# A nanobody against a Leuconostoc single-stranded DNA-binding protein

## The starting pose

We started with a nanobody that set all three CDR loops against the single-stranded DNA-binding protein of Leuconostoc litchii. Every structure and outcome here was computed rather than measured, so the predictions may be mistaken.

Target sequence: MNISQEAVKRVNSVEPGTEFTVKDLFTGIEWYSFLNNQRLSADKVFLDLVESGQVPNVSALGKKIRNKHFYLKN

Starting nanobody: DVQLVESGGGLVQAGGSLRVSCAASGRTSDILRMGWFRQAPGKEREFVAAIYPSTGAPYYADSVKGRFTISRDSAKNTVYLQMNSLKPEDTAVYYCAARRYTGGMTNVYTVNYDYWGQGTQVTVSS

Predicted structure:
């Protein structure tokens, strides 16, 4: 699974006003099935996509808590 | 481990203005957003406004849009609510609240906040 591409698809279902991390877009079973380097790569790639305007209606909140970036669905 | 202290409440005439402040102290690094809620006698606590301290991006309830402005001073860990064109219906105890990340999705408009101040009374006379 391409985690960052799947995340872009899943944010389409997120209700406006929702705060989330990339991890929040996946179930615990899915997230635990990913290799750690896959999670780290997906986190970085998703941030790059958001900051370049390639994820519609999603803003980066500019805050990293516990090594996670936070986003807002607009 | 986070303390919120409101100040600036008082009595004001309808059409007037008032500014309330909320100072955050303690372990503030985990705070994702801060907000203001209010509770009038006999009513449920309702959302007023929220701000993300990291970006300064504000969010408002429809009932206060255009009249209230939330802002921050990031150097002081302080959030302000400027209330203009006050109405008797704005009379309430105003609570500052802070949300830290504890896992899962949350919504900026809900009462799902982790820390609350003691509140400050705002009374708008006709």
């Amino acid at each position: 699974m391409n985690i960052s591409q799947e995340a872009v698809k899943r944010v389409n279902s997120v209700e406006p006003g929702t705060e989330f991390t990339v991890k929040d877009l996946f179930t615990g079973i899915e997230w635990y099935s990913f290799l750690n380097n896959q999670r780290l790569s997906a986190d970085k790639v998703f941030l790059d996509l958001v900051e370049s305007g390639q994820v519609p209606n999603v803003s980066a909140l500019g805050k990293k808590i516990r090594n996670k970036h936070f986003y807002l669905k607009n | 481990d986070v303390q919120l202290v409101e100040s600036g409440g008082g009595l004001v005439q309808a059409g007037g203005s008032l500014r309330v402040s909320c100072a955050a102290s303690g372990r503030t690094s985990d705070i994702l957003r801060m907000g203001w809620f209010r509770q009038a006698p006999g009513k449920e606590r309702e959302f007023v406004a929220a701000i993300y301290p990291s970006t300064g991006a504000p969010y408002y309830a429809d009932s206060v849009k255009g009249r209230f402005t939330i802002s921050r001073d990031s150097a002081k860990n302080t959030v302000y609510l400027q209330m203009n064109s006050l109405k008797p219906e704005d009379t309430a105890v105003y609570y500052c609240a802070a949300r830290r990340y504890t896992g899962g999705m949350t919504n900026v408009y809900t009462v799902n906040y982790d820390y609350w101040g003691q509140g400050t009374q705002v009374t708008v006379s006709s």

Numbering runs sequentially along each chain, without an antibody scheme. In CDR3, Thr106 and Val108 formed backbone hydrogen bonds with the target strand at Glu19 and Gly17, while Met105 lay against target Thr18, Phe20, Asp24 and Leu25. CDR2 covered target Leu61 and Leu72. From CDR1, Arg33 made a salt bridge with target Glu19, and Leu32 reached target Phe70.

A script chose the substitutions, all in the binder. Each step was compared with the parent sequence, meaning the best design up to that point.

## Along the target strand

The first step was Y109K, in CDR3, and the model predicted improved binding. Tyr109 had only grazed target Gly17. Lysine formed a salt bridge with target Glu15 and a hydrogen bond to the backbone of target Pro16, so a flexible, positive side chain plausibly suited this acidic loop. We carried it forward.

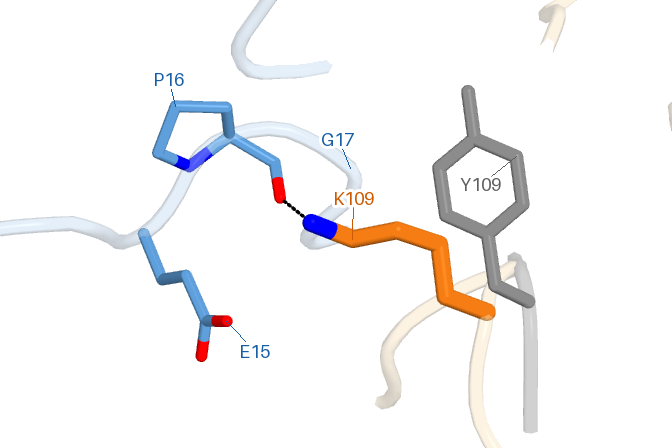
Y109K beside target Glu15, Pro16 and Gly17, with the old side chain gray, the new one orange and the target blue. Here and below, any dashes link polar atoms that lie close in one sampled model; the discussion ignores those that don't recur across predictions.

Next, T106S was predicted to be roughly affinity-preserving. Serine kept threonine's hydrogen bonds to target Glu19, including the backbone pairing, which suggested that the extra methyl group contributed little. The parent sequence stayed unchanged.

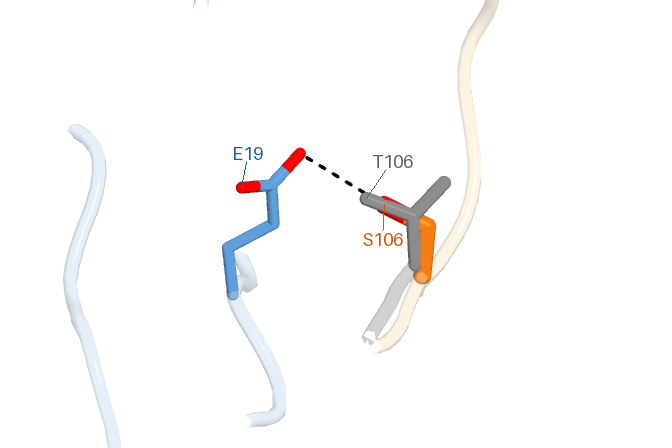
T106S beside target Glu19.

## CDR2 and its neighboring loops

With P53L, we expected stronger binding than the parent sequence's. Neither residue held a steady contact with the target, so the contacts offered no explanation. Removing proline's backbone constraint may have helped CDR2 settle. Leu53 was retained.

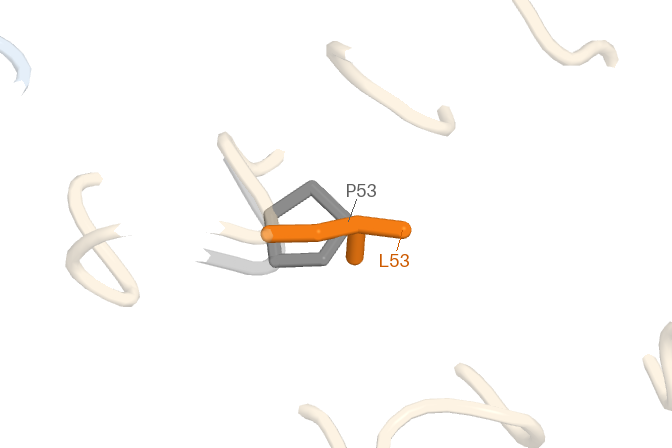
P53L, with no target residue near enough to draw.

L32S+T106S was predicted to leave the binder better able to bind. In CDR1, position 32 traded packing against target Phe70 for a hydrogen bond to target Glu19, and nearby Asp30 gained a salt bridge with target Lys63. Ser106 kept only the backbone pairing with target Glu19. The earlier neutral result for T106S pointed toward Ser32, although that test had used a different parent. Both substitutions went forward.

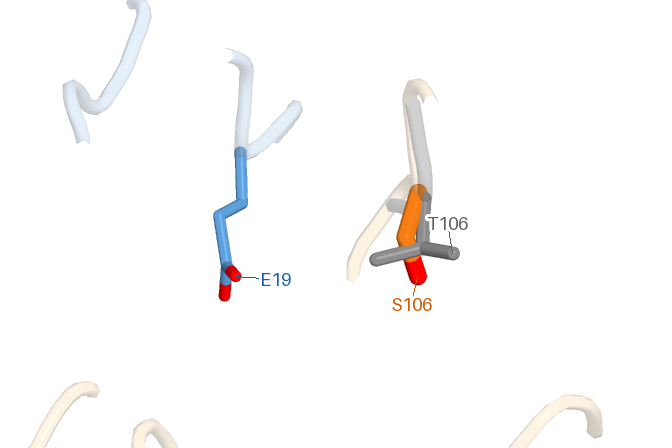
The T106S substitution of this pair, beside target Glu19.

For G104P+M105Y, the model predicted severely impaired binding. Gly104 had hydrogen-bonded through its backbone to target Asp24, and Met105 had nestled among target Val14, Thr18, Asp24 and Leu25. The variant could not be placed reliably on the target. Proline lacks a backbone NH and tyrosine is bulkier than methionine, so either could have been responsible. We dropped the pair.

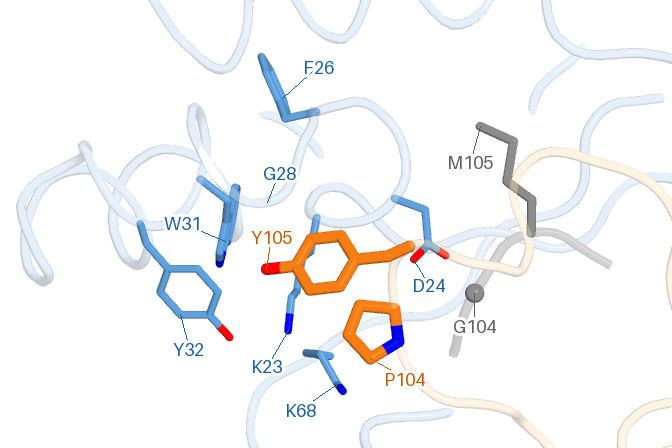
G104P+M105Y laid onto the earlier pose, near target Lys23, Asp24, Phe26 and Trp31.

Y52F+T55V, both in CDR2, came out as affinity-enhancing in the prediction. Tyr52 had hydrogen-bonded to the backbone of target Gly17 and touched target Glu19, Leu61 and Leu72, whereas phenylalanine kept just the Leu72 contact. Valine rested against target Leu61, which threonine had only brushed. Shedding hydroxyl groups probably suited this leucine patch, though the two effects could not be separated. The pair entered the parent sequence.

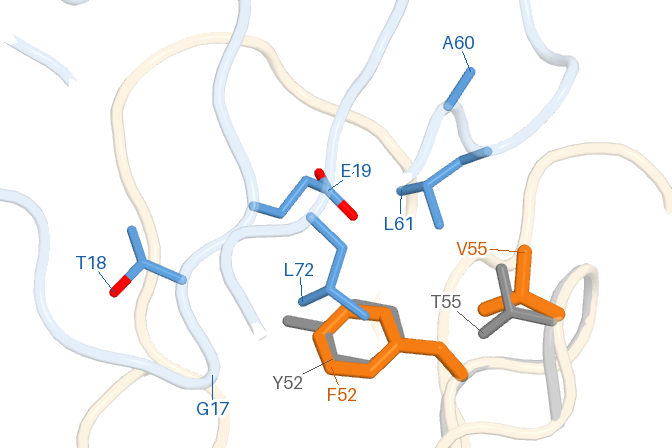
Y52F+T55V near target Gly17, Glu19, Leu61 and Leu72.

For D30G+G103S, we expected binding on par with the parent sequence's. Gly30 gave up the salt bridge to target Lys63, while Ser103, like glycine, just skimmed target Asp24 and Phe70. The bridge therefore seemed dispensable, unless serine compensated for it. Neither substitution was adopted.

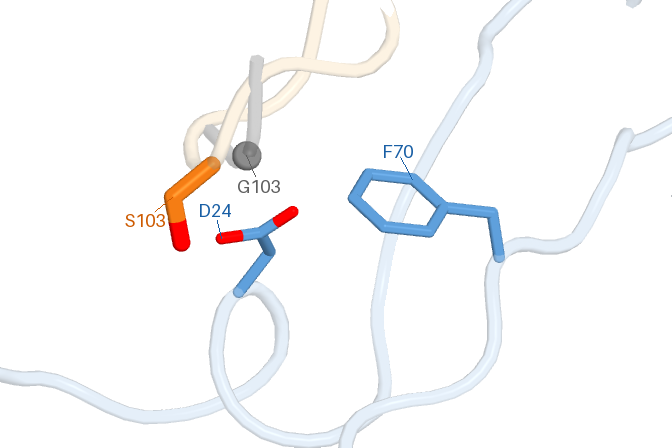
G103S near target Asp24 and Phe70.

F52L was predicted to leave the binder far less able to bind. Leucine still touched target Leu72, but binder Arg33 and Tyr101 stopped packing against target Glu19, and the Asp30 salt bridge disappeared. Since tyrosine and phenylalanine had both served here, a flat aromatic ring may have supported the surrounding loops in a way leucine could not. Phe52 stayed.

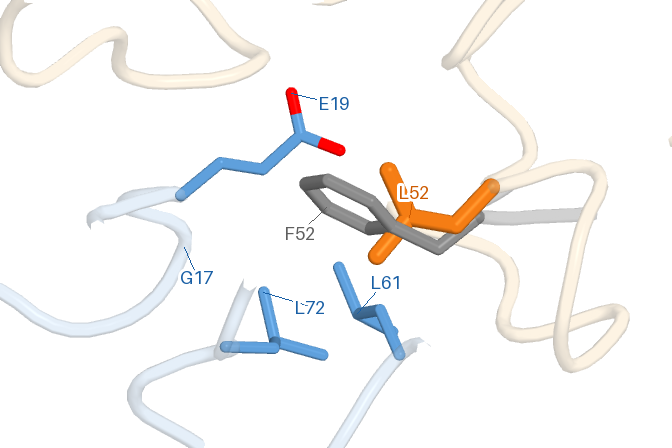
F52L near target Gly17, Glu19, Leu61 and Leu72.

Y59P+R100A sharply impaired binding in the model. Tyr59 had lain against target Gly17, and Arg100 had been at the fringe of target Glu19. Neither replacement made steady contact, and the pose shifted, with binder Asp30 switching from target Lys63 to Arg66. Proline may have distorted the strand leaving CDR2, but losing the arginine could also have mattered. We discarded both.

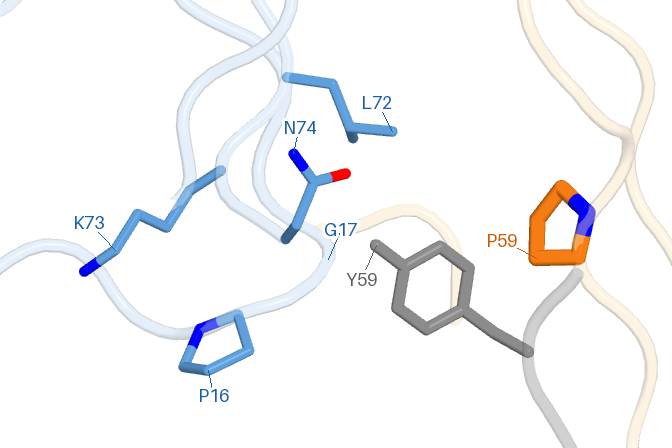
Y59P near target Pro16, Gly17 and Leu72.

## Around target Lys63 and Phe70

D30E+Y101R was predicted to be strongly affinity-lowering. Glu30 lost the bridge to target Lys63 and merely brushed target Ile65. Tyr101 had spanned target Glu19, Leu61, Lys63 and Phe70. Arginine hydrogen-bonded to the backbone of target Leu61 and Lys63 and touched Lys64 and Phe70, but those bonds apparently could not replace the ring, perhaps because they put positive charge among lysines. The pair was rejected.

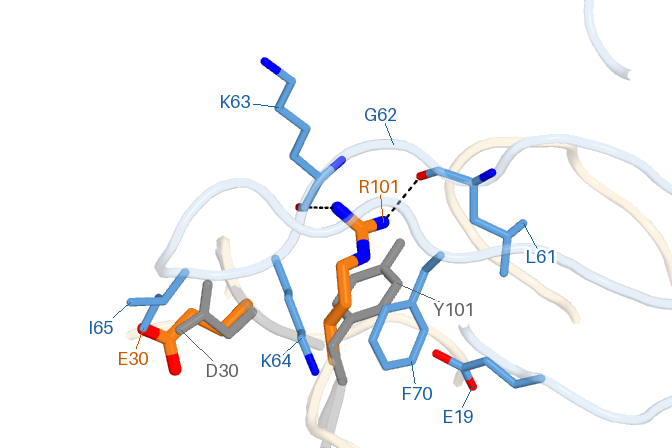
D30E+Y101R near target Glu19, Leu61, Lys63, Lys64 and Phe70.

With Y101T alone, we expected weaker binding than the parent sequence's. Threonine touched target Lys63, Ile65 and Phe70 but no longer reached Glu19 or Leu61. This isolated position 101 and suggested that tyrosine's broad ring was useful for spanning the two target segments. We kept Tyr101.

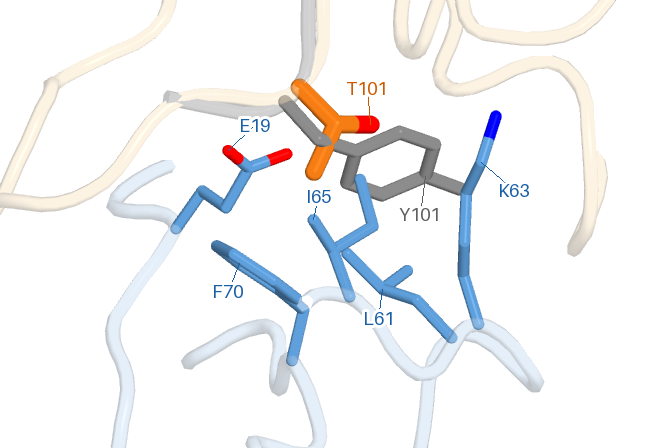
Y101T near target Glu19, Leu61, Lys63, Ile65 and Phe70.

S32M+N107S left the modelled binder much less able to bind. Met32 exchanged serine's hydrogen bond to target Glu19 for packing against target Lys64 and Phe70. Asn107 had hydrogen-bonded to target Thr18 and the Pro16 backbone, while the shorter serine scarcely reached the strand. Either loss of polar contact could have been costly, and the parent sequence stood.

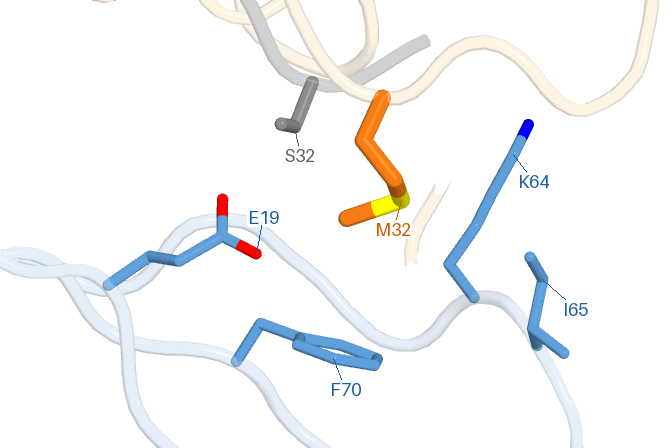
S32M near target Glu19, Lys64, Ile65 and Phe70.

The model predicted impaired binding for S32L+V111L. Leu32 leaned on target Glu19 without serine's hydrogen bond, and binder Ser29 and Asp30 lost hold of target Lys63. Position 111 had no steady contact before or after. This fitted a preference for a small polar residue at 32, though an indirect effect of Leu111 remained possible. Neither was kept.

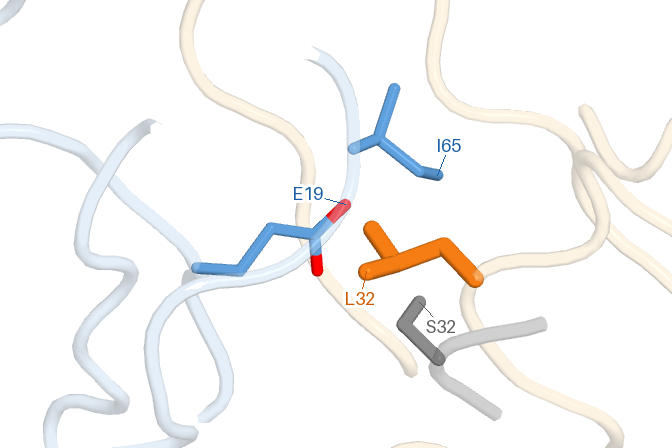
S32L near target Glu19 and Ile65.

## The middle of CDR3

G103I was predicted to lower affinity greatly. Glycine had sat lightly by target Asp24 and Phe70, whereas isoleucine met target Lys64, and binder Arg33 and Tyr101 lost their packing on target Glu19. Because serine had been tolerated in an earlier pair, the likely problem was a bulky, branched side chain in a tight spot. Gly103 remained.

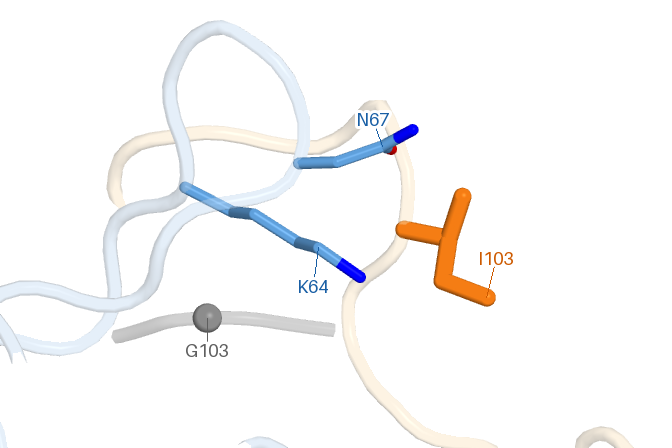
G103I near target Lys64 and Asn67, with the old binder laid onto the new pose.

For Y101R+S106T, we expected far weaker binding than the parent sequence's. Arg101 abandoned tyrosine's contacts and touched only target Lys64, while Thr106 preserved the backbone pairing with target Glu19. Threonine and serine had been interchangeable earlier, making arginine the likelier cause. We set the pair aside.

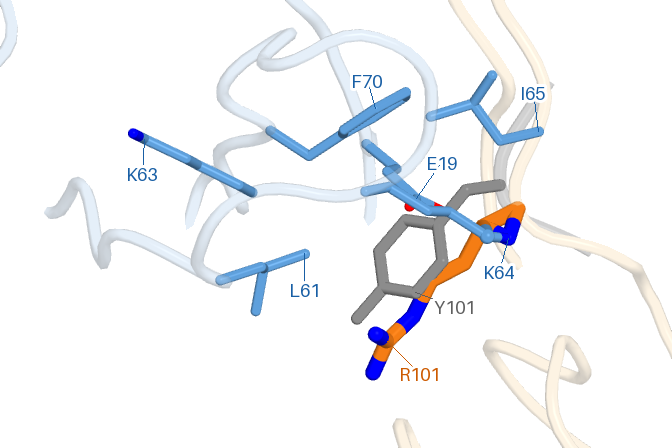
Y101R near target Glu19, Leu61, Lys63, Lys64 and Phe70.

V55Q+M105D was predicted to leave the binder far less able to bind. Gln55 still packed against target Leu61, as valine had, but Asp105 lost all of methionine's contacts. A short, negative side chain seemed a poor match for a largely nonpolar hollow bordered by target Asp24, although glutamine may have shared the blame. The pair was not retained.

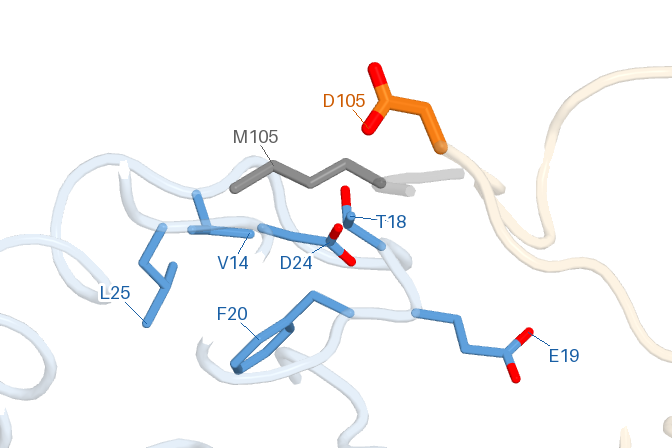
M105D near target Val14, Thr18, Asp24 and Leu25.

N107L gave severely impaired binding in the model, and no dependable pose emerged. Leucine resembles asparagine in size but lacks the amide, so it presumably could not maintain the hydrogen bonds to target Pro16 and Thr18. That agreed with the earlier serine-containing variant. Asn107 stayed.

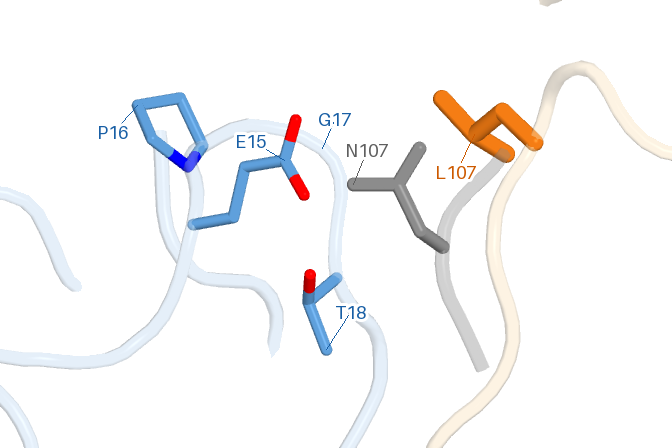
N107L laid onto the earlier pose, near target Glu15, Pro16, Gly17 and Thr18.

## What this target wants from a binder

The best design carried L32S+Y52F+P53L+T55V+T106S+Y109K. It was predicted to bind far better than the starting nanobody, with a confidently modelled interface.

Final nanobody: DVQLVESGGGLVQAGGSLRVSCAASGRTSDISRMGWFRQAPGKEREFVAAIFLSVGAPYYADSVKGRFTISRDSAKNTVYLQMNSLKPEDTAVYYCAARRYTGGMSNVKTVNYDYWGQGTQVTVSS

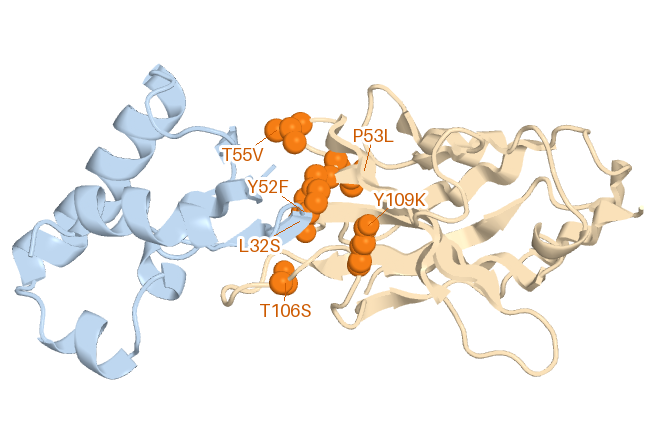
The final complex, with the target pale blue, the binder pale orange and the changed side chains as orange spheres.

The predictions favored a CDR3 that followed the target strand from Gly17 to Glu19, with backbone pairing from binder positions 106 and 108, serine or threonine at 106, and asparagine's amide at 107. They favored a small residue at 103 and tyrosine at 101. Gly104 and a flexible, nonpolar Met105 beside the target helix also looked important, though they were changed only in pairs.

In CDR2, the modelled preference was an aromatic ring at 52 and probably a small hydrophobic residue at 55, facing target Leu72 and Leu61. In CDR1, Ser32 and Arg33 supplied polar partners for target Glu19. Leu53 and Lys109 each improved predicted binding, yet neither held a steady contact in the final model.

The predictions argued against bulk at binder position 103, leucine at 52 or 107, and replacing Tyr101, especially with arginine. Less certainly, they disfavored proline at 59 or 104, tyrosine or aspartate at 105, and larger hydrophobic residues at 32.